# Reading a Binding Interface Through Its Mutants: A Three-Helix Minibinder on a Bacterial Transcriptional Regulator

## The starting design and how it sits

The target is a putative DNA-binding transcriptional regulator from Vibrionaceae; the chain used may be only one domain of it. Nothing here was tested at the bench: the structures and the effects on binding are all model predictions.

Target sequence: MSSVIDKRRSGRPIIDLNTRQLLINNARELFSVMTYDKVSTRMIAQKSGINVAMIRYYFNSKEGLFETMVRETLAPIQVLIQQLLVEKNTNSLCELMRTYYRVMTVNPSFPRLIFQLMYLPNTNSQRQSMEKIFTEITQPLQHRIFEQLAQQNIIRSDLDPHLCKISFISLMVFPFIAPPSILNIQGVETNEAFFVNLLEHNLKVITGGLLLPLKESL

Starting binder, 67 residues: EFSKEEFIEKMTELVKITYALKLDPGFTEEELKKEIEEYAKENFTTEKEKELFQKSKQFYIDLFKSN

Computed backbone of the complex, before any changes:
């Protein structure tokens, strides 16, 4: 039981973080397999074994629960992006990739849910919520972290830091949103062991390259 | 002594607490500042943790205030 929140005396009810987290976890499962409109707060409450009134109590609405679920699933990544602002070095960049792989491996349907929402019309409220959340989470990257890494000679001086950022993001995102059938054609089974191996491979690639240097030099 | 993994877990827990408090319409920014300091006193025990948290306090305030 979290005592920090549970002991408030401002007249508000006690927050049971275990009950709150269970609602979030079951919401994530349901939103990953059903369209947003087909998921109800009663379904989430029933799956959780929790009174539906607790959803209003903790999250105010279905939309509030959905937004909280997205934010809390991405929270470890958001923390690592913020820590990259504080400690701009190779280890922090690598830890961001490790944390991304961990979050997405333990939440295997989440990356596709998020990616699918970004293809909805820009008038869709869930898409708008996702864009707001992404803007908020990536705000430290808008502070030109990759340019600063280049200024510190962590990124090669002959590379564009903005393109380095896109390459880095691609190595994190693509494995989790790629259609499984396309990867299966290439002989890839996307299981936990594969993602562990791919993470370590990609860390080697970003620090040492993929191809050996050309033998021929002038 | 300093574990980056444990530190990130604690920072993440504090993000989740901040989001929970943000949804409470009567909860104020000043109350948030007190809650995050109290969390830090109880949970960030190494000097490295304390240093990194101090550099990150505004991050939590910004999370609370964002719309």
């Amino acid at each position: 039981m979290s005592s920090v929140i549970d002991k408030r005396r401002s007249g508000r009810p006690i927050i049971d973080l275990n009950t709150r987290q269970l609602l979030i976890n079951n919401a994530r499962e349901l939103f990953s397999v059903m369209t947003y409109d087909k998921v109800s707060t009663r379904m989430i409450a029933q799956k959780s074994g929790i009174n539906v009134a607790m959803i209003r109590y903790y999250f105010n609405s279905k939309e509030g629960l959905f937004e909280t679920m997205v934010r809390e699933t991405l929270a470890p990544i958001q923390v690592l992006i913020q820590q990259l602002l504080v400690e701009k070095n190779t280890n922090s960049l690598c830890e961001l990739m490790r944390t991304y792989y961990r979050v997405m491996t333990v939440n295997p349907s989440f990356p596709r849910l998020i990616f699918q929402l970004m293809y909805l019309p820009n008038t869709n409220s869930q898409r708008q919520s996702m864009e707001k959340i992404f803007t908020e989470i990536t705000q430290p990257l808008q502070h030109r972290i990759f340019e600063q890494l280049a200024q510190q000679n962590i990124i090669r001086s002959d590379l564009d830091p903005h393109l380095c950022k896109i390459s880095f993001i691609s190595l994190m995102v693509f494995p989790f949103i790629a259609p499984p059938s396309i990867l299966n054609i290439q002989g890839v089974e996307t299981n936990e062991a594969f993602f562990v191996n791919l993470l370590e491979h990609n860390l080697k690639v970003i620090t040492g390259g993929l191809l050996l240097p050309l033998k021929e030099s002038l | 002594e300093f574990s980056k993994e444990e530190f990130i877990e604690k920072m993440t827990e504090l993000v989740k607490i901040t989001y929970a408090l943000k949804l409470d319409p009567g909860f104020t920014e000043e109350e948030l500042k007190k809650e995050i300091e109290e969390y830090a006193k109880e949970n960030f025990t190494t000097e490295k943790e304390k240093e990194l948290f101090q550099k990150s306090k505004q991050f939590y305030i910004d999370l609370f205030k964002s719309n």

The binder is a bundle of three helices. Helix 1 supplies most of the modelled interface. Its Lys4 forms a salt bridge with target Glu87, Phe7 and Ile8 cover target Gln83, Val79 and Leu80, and Thr12 and Val15 rest on target Ala75 and Pro76. Further along, Tyr19 packs on target Arg71 and hydrogen-bonds to Gln78, while Leu23 lies against Phe59. Helix 3 runs alongside, with Lys48 also paired to target Glu87, Ser56 hydrogen-bonded to Gln83, and Phe59 on Gln78 and Gln82. Helix 2 makes no notable contact.

Each mutant below is compared with the parent sequence, meaning the best design up to that point.

## Lys4→Arg + Phe7→Met + Lys22→Glu

All three positions are on helix 1. In the parent sequence, Lys4 pairs with target Glu87, Phe7 packs on target Gln83, and Lys22 sits near target Arg71, a like charge. Predicted affinity falls sharply, and the parent sequence stays. Arg4 keeps the salt bridge and adds packing on target Glu95, but Met7 and Glu22 find no steady partner. Losing the aromatic ring at position 7 may contribute. Placing a negative charge near Arg71 does not, in the model, create a salt bridge.

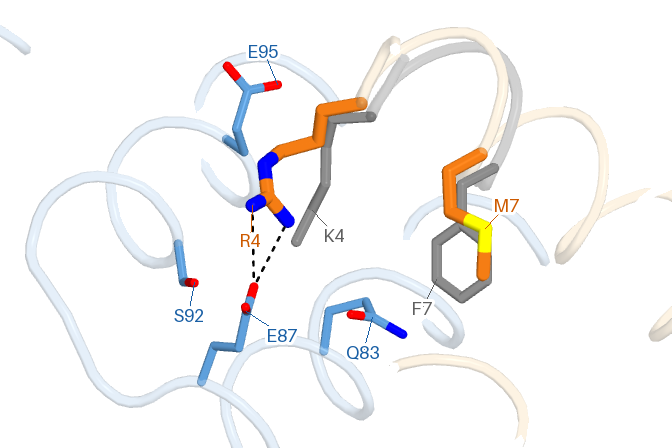
Binder Lys4→Arg and Phe7→Met near target Gln83, Glu87, Ser92 and Glu95, with the old side chains gray, the new ones orange and the target's residues blue. The close-ups each come from a single predicted structure, whose polar contacts are dashed; the description keeps to bonds found in a majority of the models.

## Lys4→Arg + Leu23→Ser + Leu63→Ile

Here Lys4→Arg has different companions. Leu23, near the end of helix 1, packs on target Phe59 and makes a backbone hydrogen bond to Asn60; Leu63, on helix 3, only grazes target Gln78. This mutant outperforms the parent sequence in silico and replaces it. Arg4 again holds Glu87 and reaches Glu95, Ser23 lightly touches target Tyr58, and Ile63 stays near Gln78. Arginine's positive charge suits this acidic patch, though the gain cannot be assigned to one mutation.

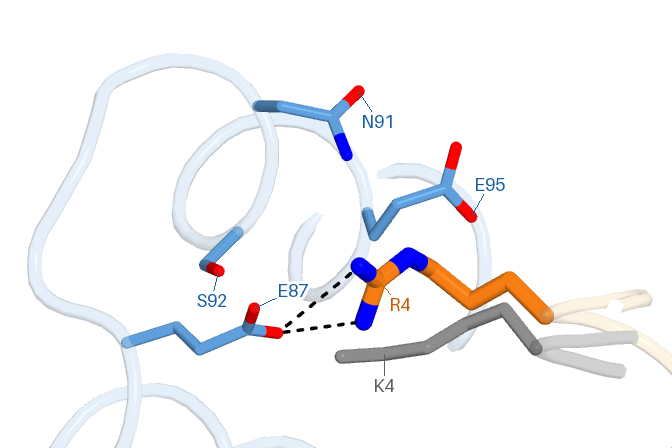
Binder Lys4→Arg beside target Glu87, Asn91, Ser92 and Glu95.

## Thr12→Ile + Asp24→Ile + Glu38→Lys

Thr12 packs on target Ala75 and Pro76. Asp24, in the loop after helix 1, makes slight contact with target Arg12, and Glu38, on helix 2, does the same with Val4. The mutant is expected to be a stronger binder, and all three mutations are carried forward. Ile12 now covers target Pro76 and Val79, Ile24 packs on Ile14 and Ile15, and Lys38 forms a salt bridge with Asp6. Nonpolar side chains meeting nonpolar target residues are a plausible reason, alongside the new charge pair.

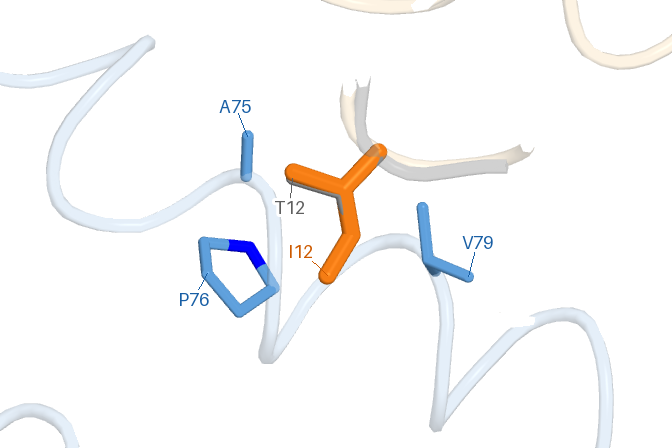
Binder Thr12→Ile with target Ala75, Pro76 and Val79.

## Arg4→Tyr + Ile63→Lys + Ser66→Asn

Arg4 now bridges target Glu87 and Glu95, Ile63 packs on target Gln78, and Ser66, near the C-terminus, lightly meets Arg71 and Glu136. By the model, this mutant is far less likely to bind, so the parent sequence is kept. Tyr4 retains only packing on Glu95, Lys63 makes loose contacts, and Asn66 makes no steady one. Tyrosine carries no positive charge to pair with the two glutamates, which probably matters, but the other two mutations may share the blame.

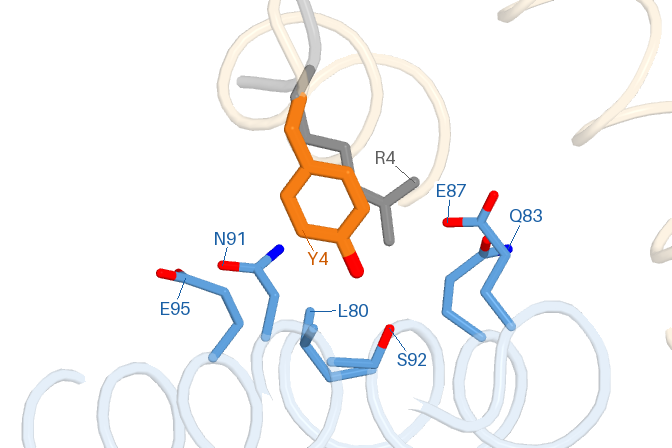
Binder Arg4→Tyr with target Leu80, Gln83, Glu87, Asn91, Ser92 and Glu95.

## Phe7→Leu + Ile12→Phe + Glu42→Ala

Phe7 grazes target Gln83, Ile12 packs on target Pro76 and Val79, and Glu42, on helix 2, has no steady contact. Predicted affinity drops by a large margin, and the parent sequence stands. Phe12 exchanges Val79 for Ala75, while Leu7 still only grazes Gln83. Nearby, Arg4 loses its bridge to Glu95 and Ile8 its packing on Val79 and Gln83. The larger ring at position 12 may disturb these neighbors.

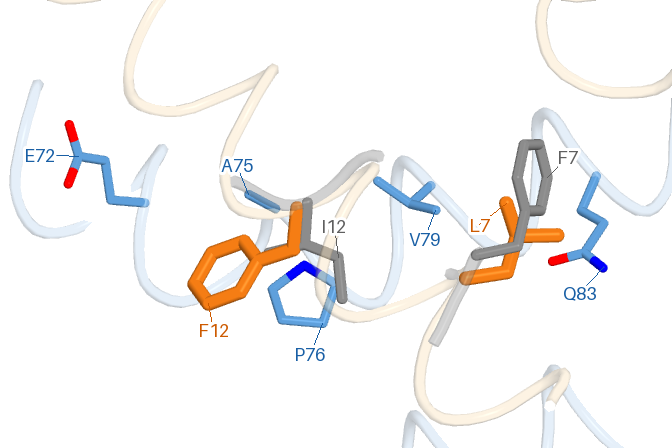
Binder Phe7→Leu and Ile12→Phe among target Glu72, Ala75, Pro76, Val79 and Gln83.

## Ala20→Phe + Glu35→Met + Phe59→Leu

Ala20, on helix 1, packs on target Ile15 and Arg20. Glu35, on helix 2, has no steady contact at this stage, and Phe59, on helix 3, covers Gln78, Val79 and Gln82. The mutant is expected to be a weaker binder, and the parent sequence remains. Phe20 reaches target Ile5 and Met35 packs on Val4, yet Leu59 gives up Val79, and Ser56 loses its hydrogen bond to Gln82. Leucine's smaller, non-aromatic side chain may cover this surface less well.

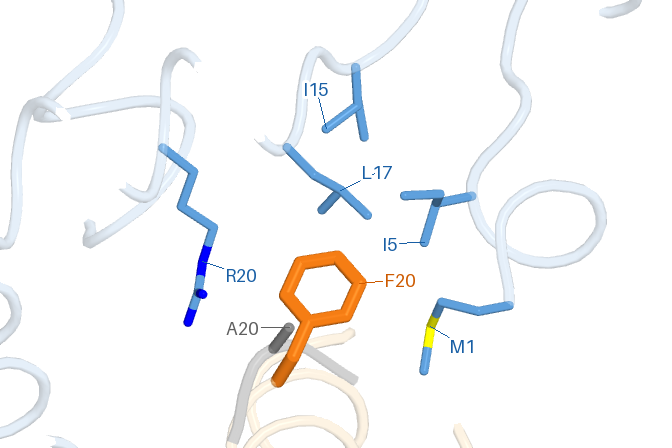
Binder Ala20→Phe near target Met1, Ile5, Ile15, Leu17 and Arg20.

## Arg4→Ala + Ala20→Gly + Glu35→Ile

The parent contacts are those already described: Arg4 with target Glu87 and Glu95, Ala20 on Ile15 and Arg20, and Glu35 without a steady partner. This mutant underperforms heavily in silico and is not adopted. The model cannot place it reliably on the target, so its new contacts cannot be read. Alanine's inability to form the salt bridges is one likely factor; the effects of Gly20 and Ile35 remain unseparated.

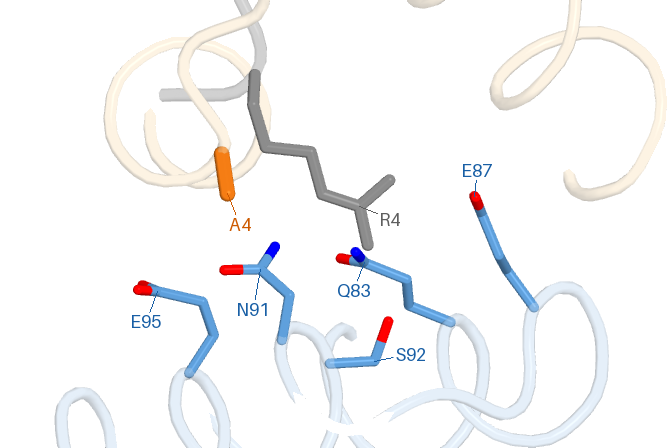
Binder Arg4→Ala with target Gln83, Glu87, Asn91, Ser92 and Glu95.

## Val15→Ala + Lys16→Leu + Leu32→Phe

Val15 packs on target Ala75, Lys16 lies along target Glu72, and Leu32, on helix 2, has no steady target contact. The mutant is expected to enhance affinity, and it becomes the new parent sequence. Ala15 touches Ala75 and Val79 only lightly, Leu16 still packs on Glu72, and Phe32 remains away from the target. Elsewhere, Arg4 gains a hydrogen bond to Ser92 and Ile12 reaches Leu80. These neighboring gains may explain the result better than the mutated residues' own contacts do.

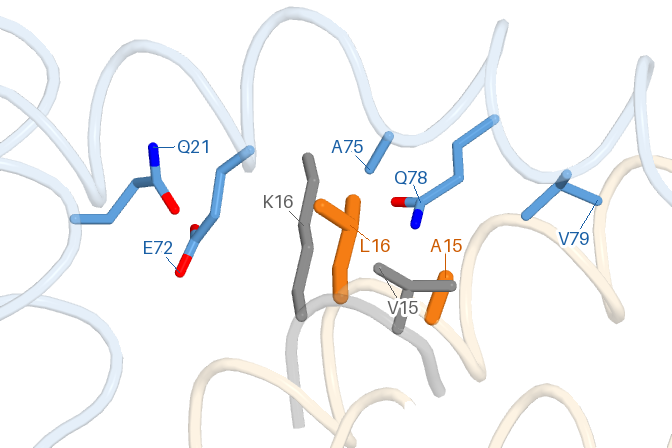
Binder Val15→Ala and Lys16→Leu with target Gln21, Glu72, Ala75, Gln78 and Val79.

## Met11→Val + Ser23→Val + Pro25→Tyr

Met11 grazes target Val79 and Gln83. Ser23 now hydrogen-bonds to target Arg20 and packs on Tyr58, and Pro25, in the adjoining loop, packs on Tyr57. Predicted affinity falls steeply, leaving the parent sequence in place. No dependable bound arrangement emerges, so the replacement contacts are unknown. Valine cannot offer a side-chain hydrogen bond to Arg20, which may be part of the cause.

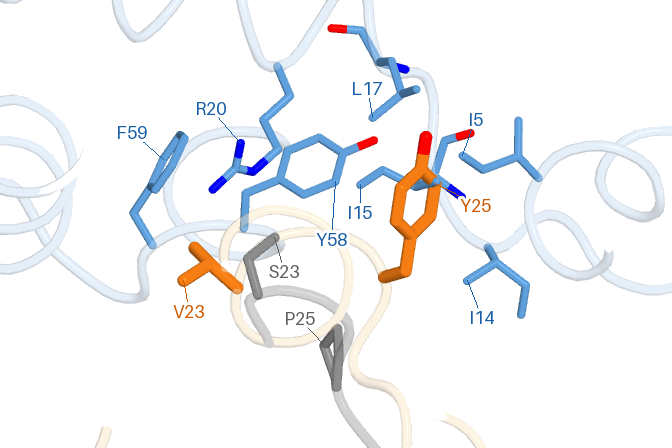
Binder Ser23→Val and Pro25→Tyr, laid onto the earlier design's pose, with target Ile5, Ile14, Ile15, Leu17, Arg20, Tyr58 and Phe59.

## Leu16→Phe + Lys38→Arg + Lys48→Gln

Leu16 packs on target Glu72, Lys38 just meets target Ser3, and Lys48, on helix 3, forms a salt bridge with Glu87. Predicted affinity is essentially unchanged, and the parent sequence is retained. Phe16 keeps Glu72 and adds Pro76, Arg38 lightly touches Val4, and uncharged Gln48 loses the salt bridge. Phe16's added nonpolar contact may offset that loss, though the group cannot show how each mutation fares alone.

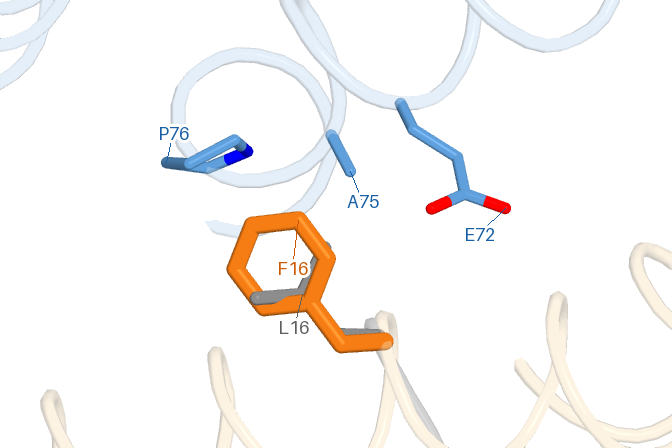
Binder Leu16→Phe with target Glu72, Ala75 and Pro76.

## Ser23→Ala + Glu42→Gln + Lys55→Arg

Ser23 has its hydrogen bond to target Arg20, Glu42 lightly touches target Met1, and Lys55, on helix 3, packs on Val86. The mutant is less likely to bind, by the model, and the parent sequence holds. Arg55 keeps Val86 and adds a hydrogen bond to its backbone, but Ala23 merely grazes Tyr58 and Gln42 has no steady contact. Alanine's side chain cannot hydrogen-bond, a reasonable partial explanation.

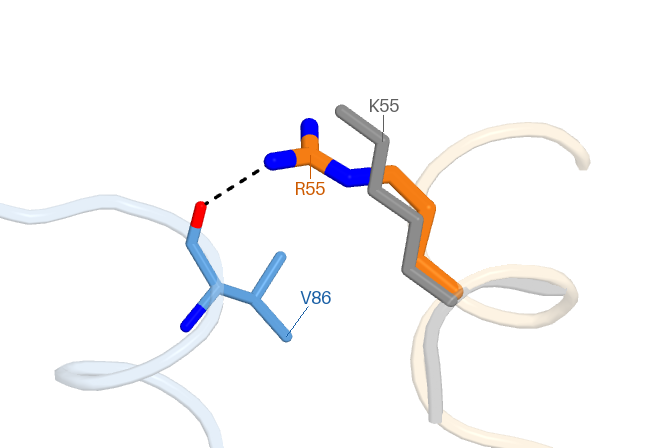
Binder Lys55→Arg with target Val86.

## Ala15→Phe + Lys48→Trp + Ile63→Gln

Ala15 sits lightly near target Ala75 and Val79, Lys48 pairs with target Glu87, and Ile63 packs on Gln78. This mutant is expected to reduce affinity greatly; the parent sequence continues. Phe15 packs on Ala75, Gln78 and Val79, and Gln63 hydrogen-bonds to Gln78, but Trp48 finds no steady partner. Tyr19 and Ser56 also lose their hydrogen bonds to Gln78 and Gln82. A bulky ring at position 15 may crowd its surroundings, so that extra contact there brings no net benefit.

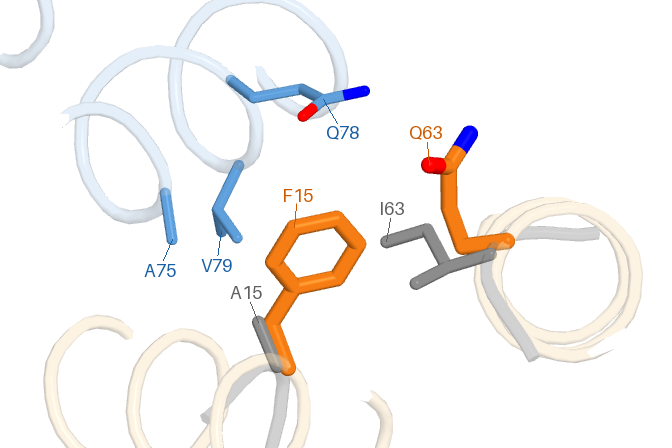
Binder Ala15→Phe and Ile63→Gln with target Ala75, Gln78 and Val79.

## Ile12→Tyr + Phe27→Arg + Leu52→Phe

Ile12 packs on target Pro76, Val79 and Leu80. Phe27, in the loop before helix 2, packs on target Val4, and Leu52, on helix 3, on Glu87. The model predicts a much weaker binder, and the parent sequence is unchanged. Tyr12 keeps Pro76 but trades Val79 and Leu80 for Ala75, Arg27 only skims Lys7, and Phe52 moves to Val86. Replacing a nonpolar contact with a positive charge near Lys7 is a probable liability.

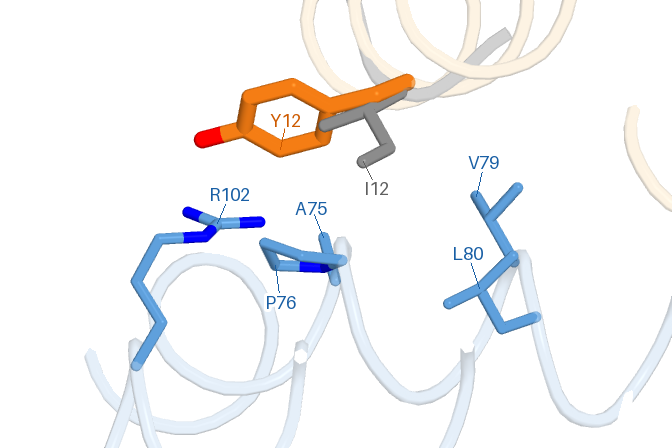
Binder Ile12→Tyr with target Ala75, Pro76, Val79, Leu80 and Arg102.

## Leu16→Val + Glu35→Tyr + Glu42→Met

Leu16 packs on target Glu72. Glu35 now hydrogen-bonds to target Ser2 and Ser3 and packs on Val4, while Glu42 grazes Met1. Predicted affinity declines, and the parent sequence persists. Val16 barely reaches Glu72, Tyr35 keeps only a light touch on Val4, and Met42 has no steady contact. Valine's shorter side chain and the loss of Glu35's hydrogen bonds are both plausible contributors.

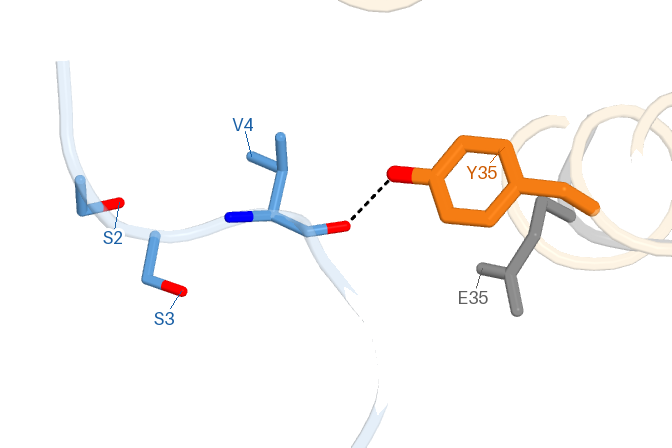
Binder Glu35→Tyr with target Ser2, Ser3 and Val4.

## Phe7→Met + Ile8→Met + Leu16→Thr

Phe7 brushes target Gln83, Ile8 packs on target Leu80 and Gln83, and Leu16 packs on Glu72. The mutant underperforms the parent sequence by a wide margin in silico and is set aside. Met8 preserves Ile8's contacts, but Met7 has no steady one and Thr16 only skims Glu72. Lys48 also loses its salt bridge, and Ser56 its contacts with Gln82. Threonine's smaller, more polar side chain may weaken the helix 1 contact, though the wider losses are not explained by the contacts alone.

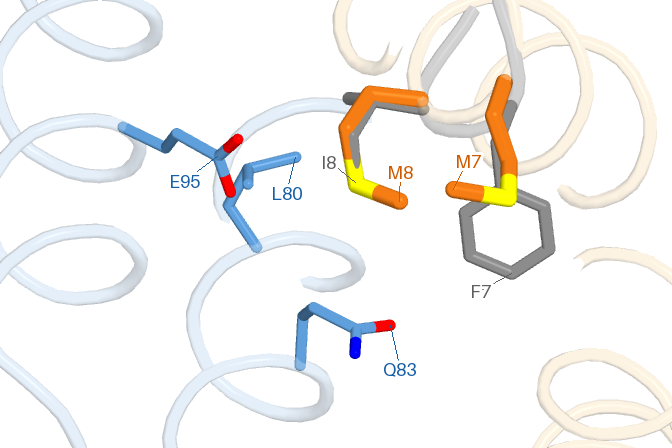
Binder Phe7→Met and Ile8→Met with target Leu80, Gln83 and Glu95.

## Phe27→Trp + Phe59→Glu + Asn67→Gln

Phe27 packs on target Val4, Phe59 covers target Gln78, Val79 and Gln82, and Asn67, at the C-terminus, lightly touches Arg71. Predicted affinity falls far below that of the parent sequence, which stays. Trp27 shifts to loose contacts with Arg9, Arg12 and Pro13, Glu59 keeps only Gln82, and Gln67 has no steady contact. A charged side chain is a poor match for Val79, a likely contributor.

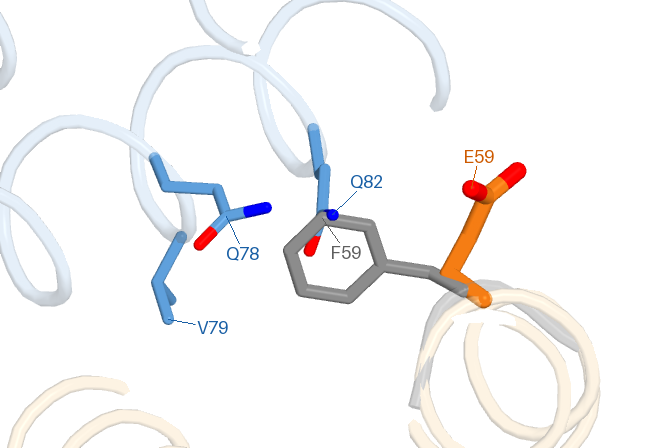
Binder Phe59→Glu with target Gln78, Val79 and Gln82.

## Ile12→Thr + Leu16→Lys + Ile24→Glu

Ile12 covers target Pro76, Val79 and Leu80, Leu16 packs on target Glu72, and Ile24 packs on Ile14 and Ile15. The mutant is expected to be a far weaker binder, and the parent sequence is kept. Thr12 rests on Ala75 and Pro76, Lys16 on Glu72 and Ala75, and Glu24 on Ile15 alone. Tyr19 loses its backbone hydrogen bond to Arg20. Polar or charged side chains probably suit the nonpolar surfaces facing positions 12 and 24 less well.

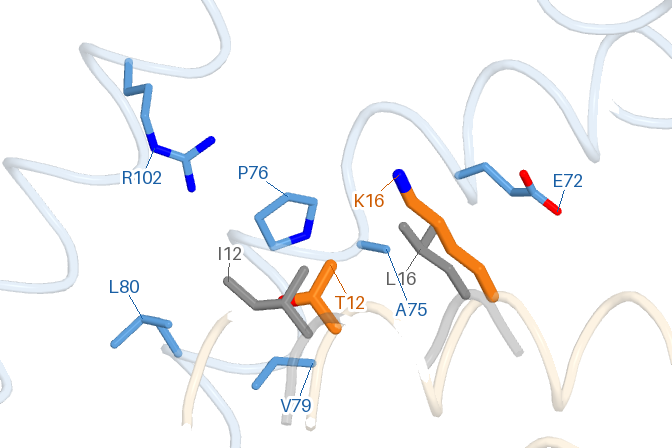
Binder Ile12→Thr and Leu16→Lys with target Glu72, Ala75, Pro76, Val79, Leu80 and Arg102.

## The best design

The best design is the parent sequence that emerged from Val15→Ala + Lys16→Leu + Leu32→Phe. It also carries Lys4→Arg, Leu23→Ser, Leu63→Ile, Thr12→Ile, Asp24→Ile and Glu38→Lys. The model expects it to bind far better than the starting design.

Final binder: EFSREEFIEKMIELALITYALKSIPGFTEEEFKKEIEKYAKENFTTEKEKELFQKSKQFYIDIFKSN

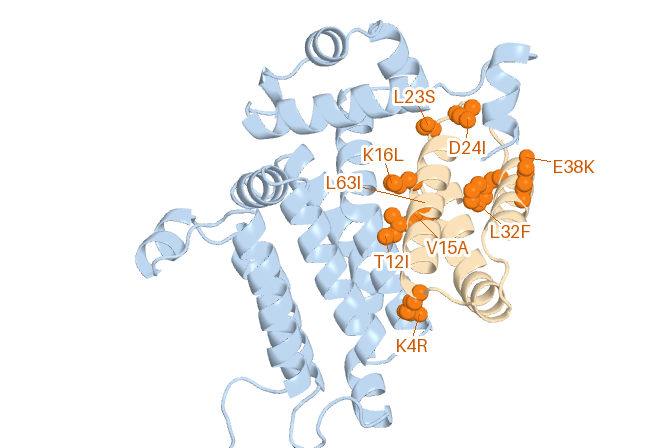
The whole final complex, with the target pale blue, the binder pale orange and the side chains that differ from the start shown as orange spheres.

## What this target wants from a binder

The predictions favor a helix 1 that is positively charged at one end and nonpolar through its middle. Position 4 wants arginine, facing target Glu87 and Glu95; tyrosine and alanine both appeared in much weaker predicted binders. Position 12 favors isoleucine over threonine, phenylalanine or tyrosine, against Pro76, Val79 and Leu80. Position 16 favors leucine, with phenylalanine tolerated in one combination, and position 15 seems to prefer a small residue. Phenylalanine is the safer choice at position 7, although its own contact is slight.

Toward the loop, serine at position 23 suits Arg20 and Tyr58, and isoleucine at 24 suits Ile14 and Ile15 better than an acidic residue does. Phe27 and Glu35 appear worth keeping near the target's N-terminus. On helix 3, the predictions favor keeping Phe59 aromatic and position 63 nonpolar, both near Gln78. The Lys48 salt bridge looks less critical, since glutamine was tolerated in company.

What to avoid is charge against the nonpolar patches, bulk at position 15, and the assumption that more contact means higher predicted affinity. Because mutations were always tested in groups, these are preferences to test one at a time, not settled rules.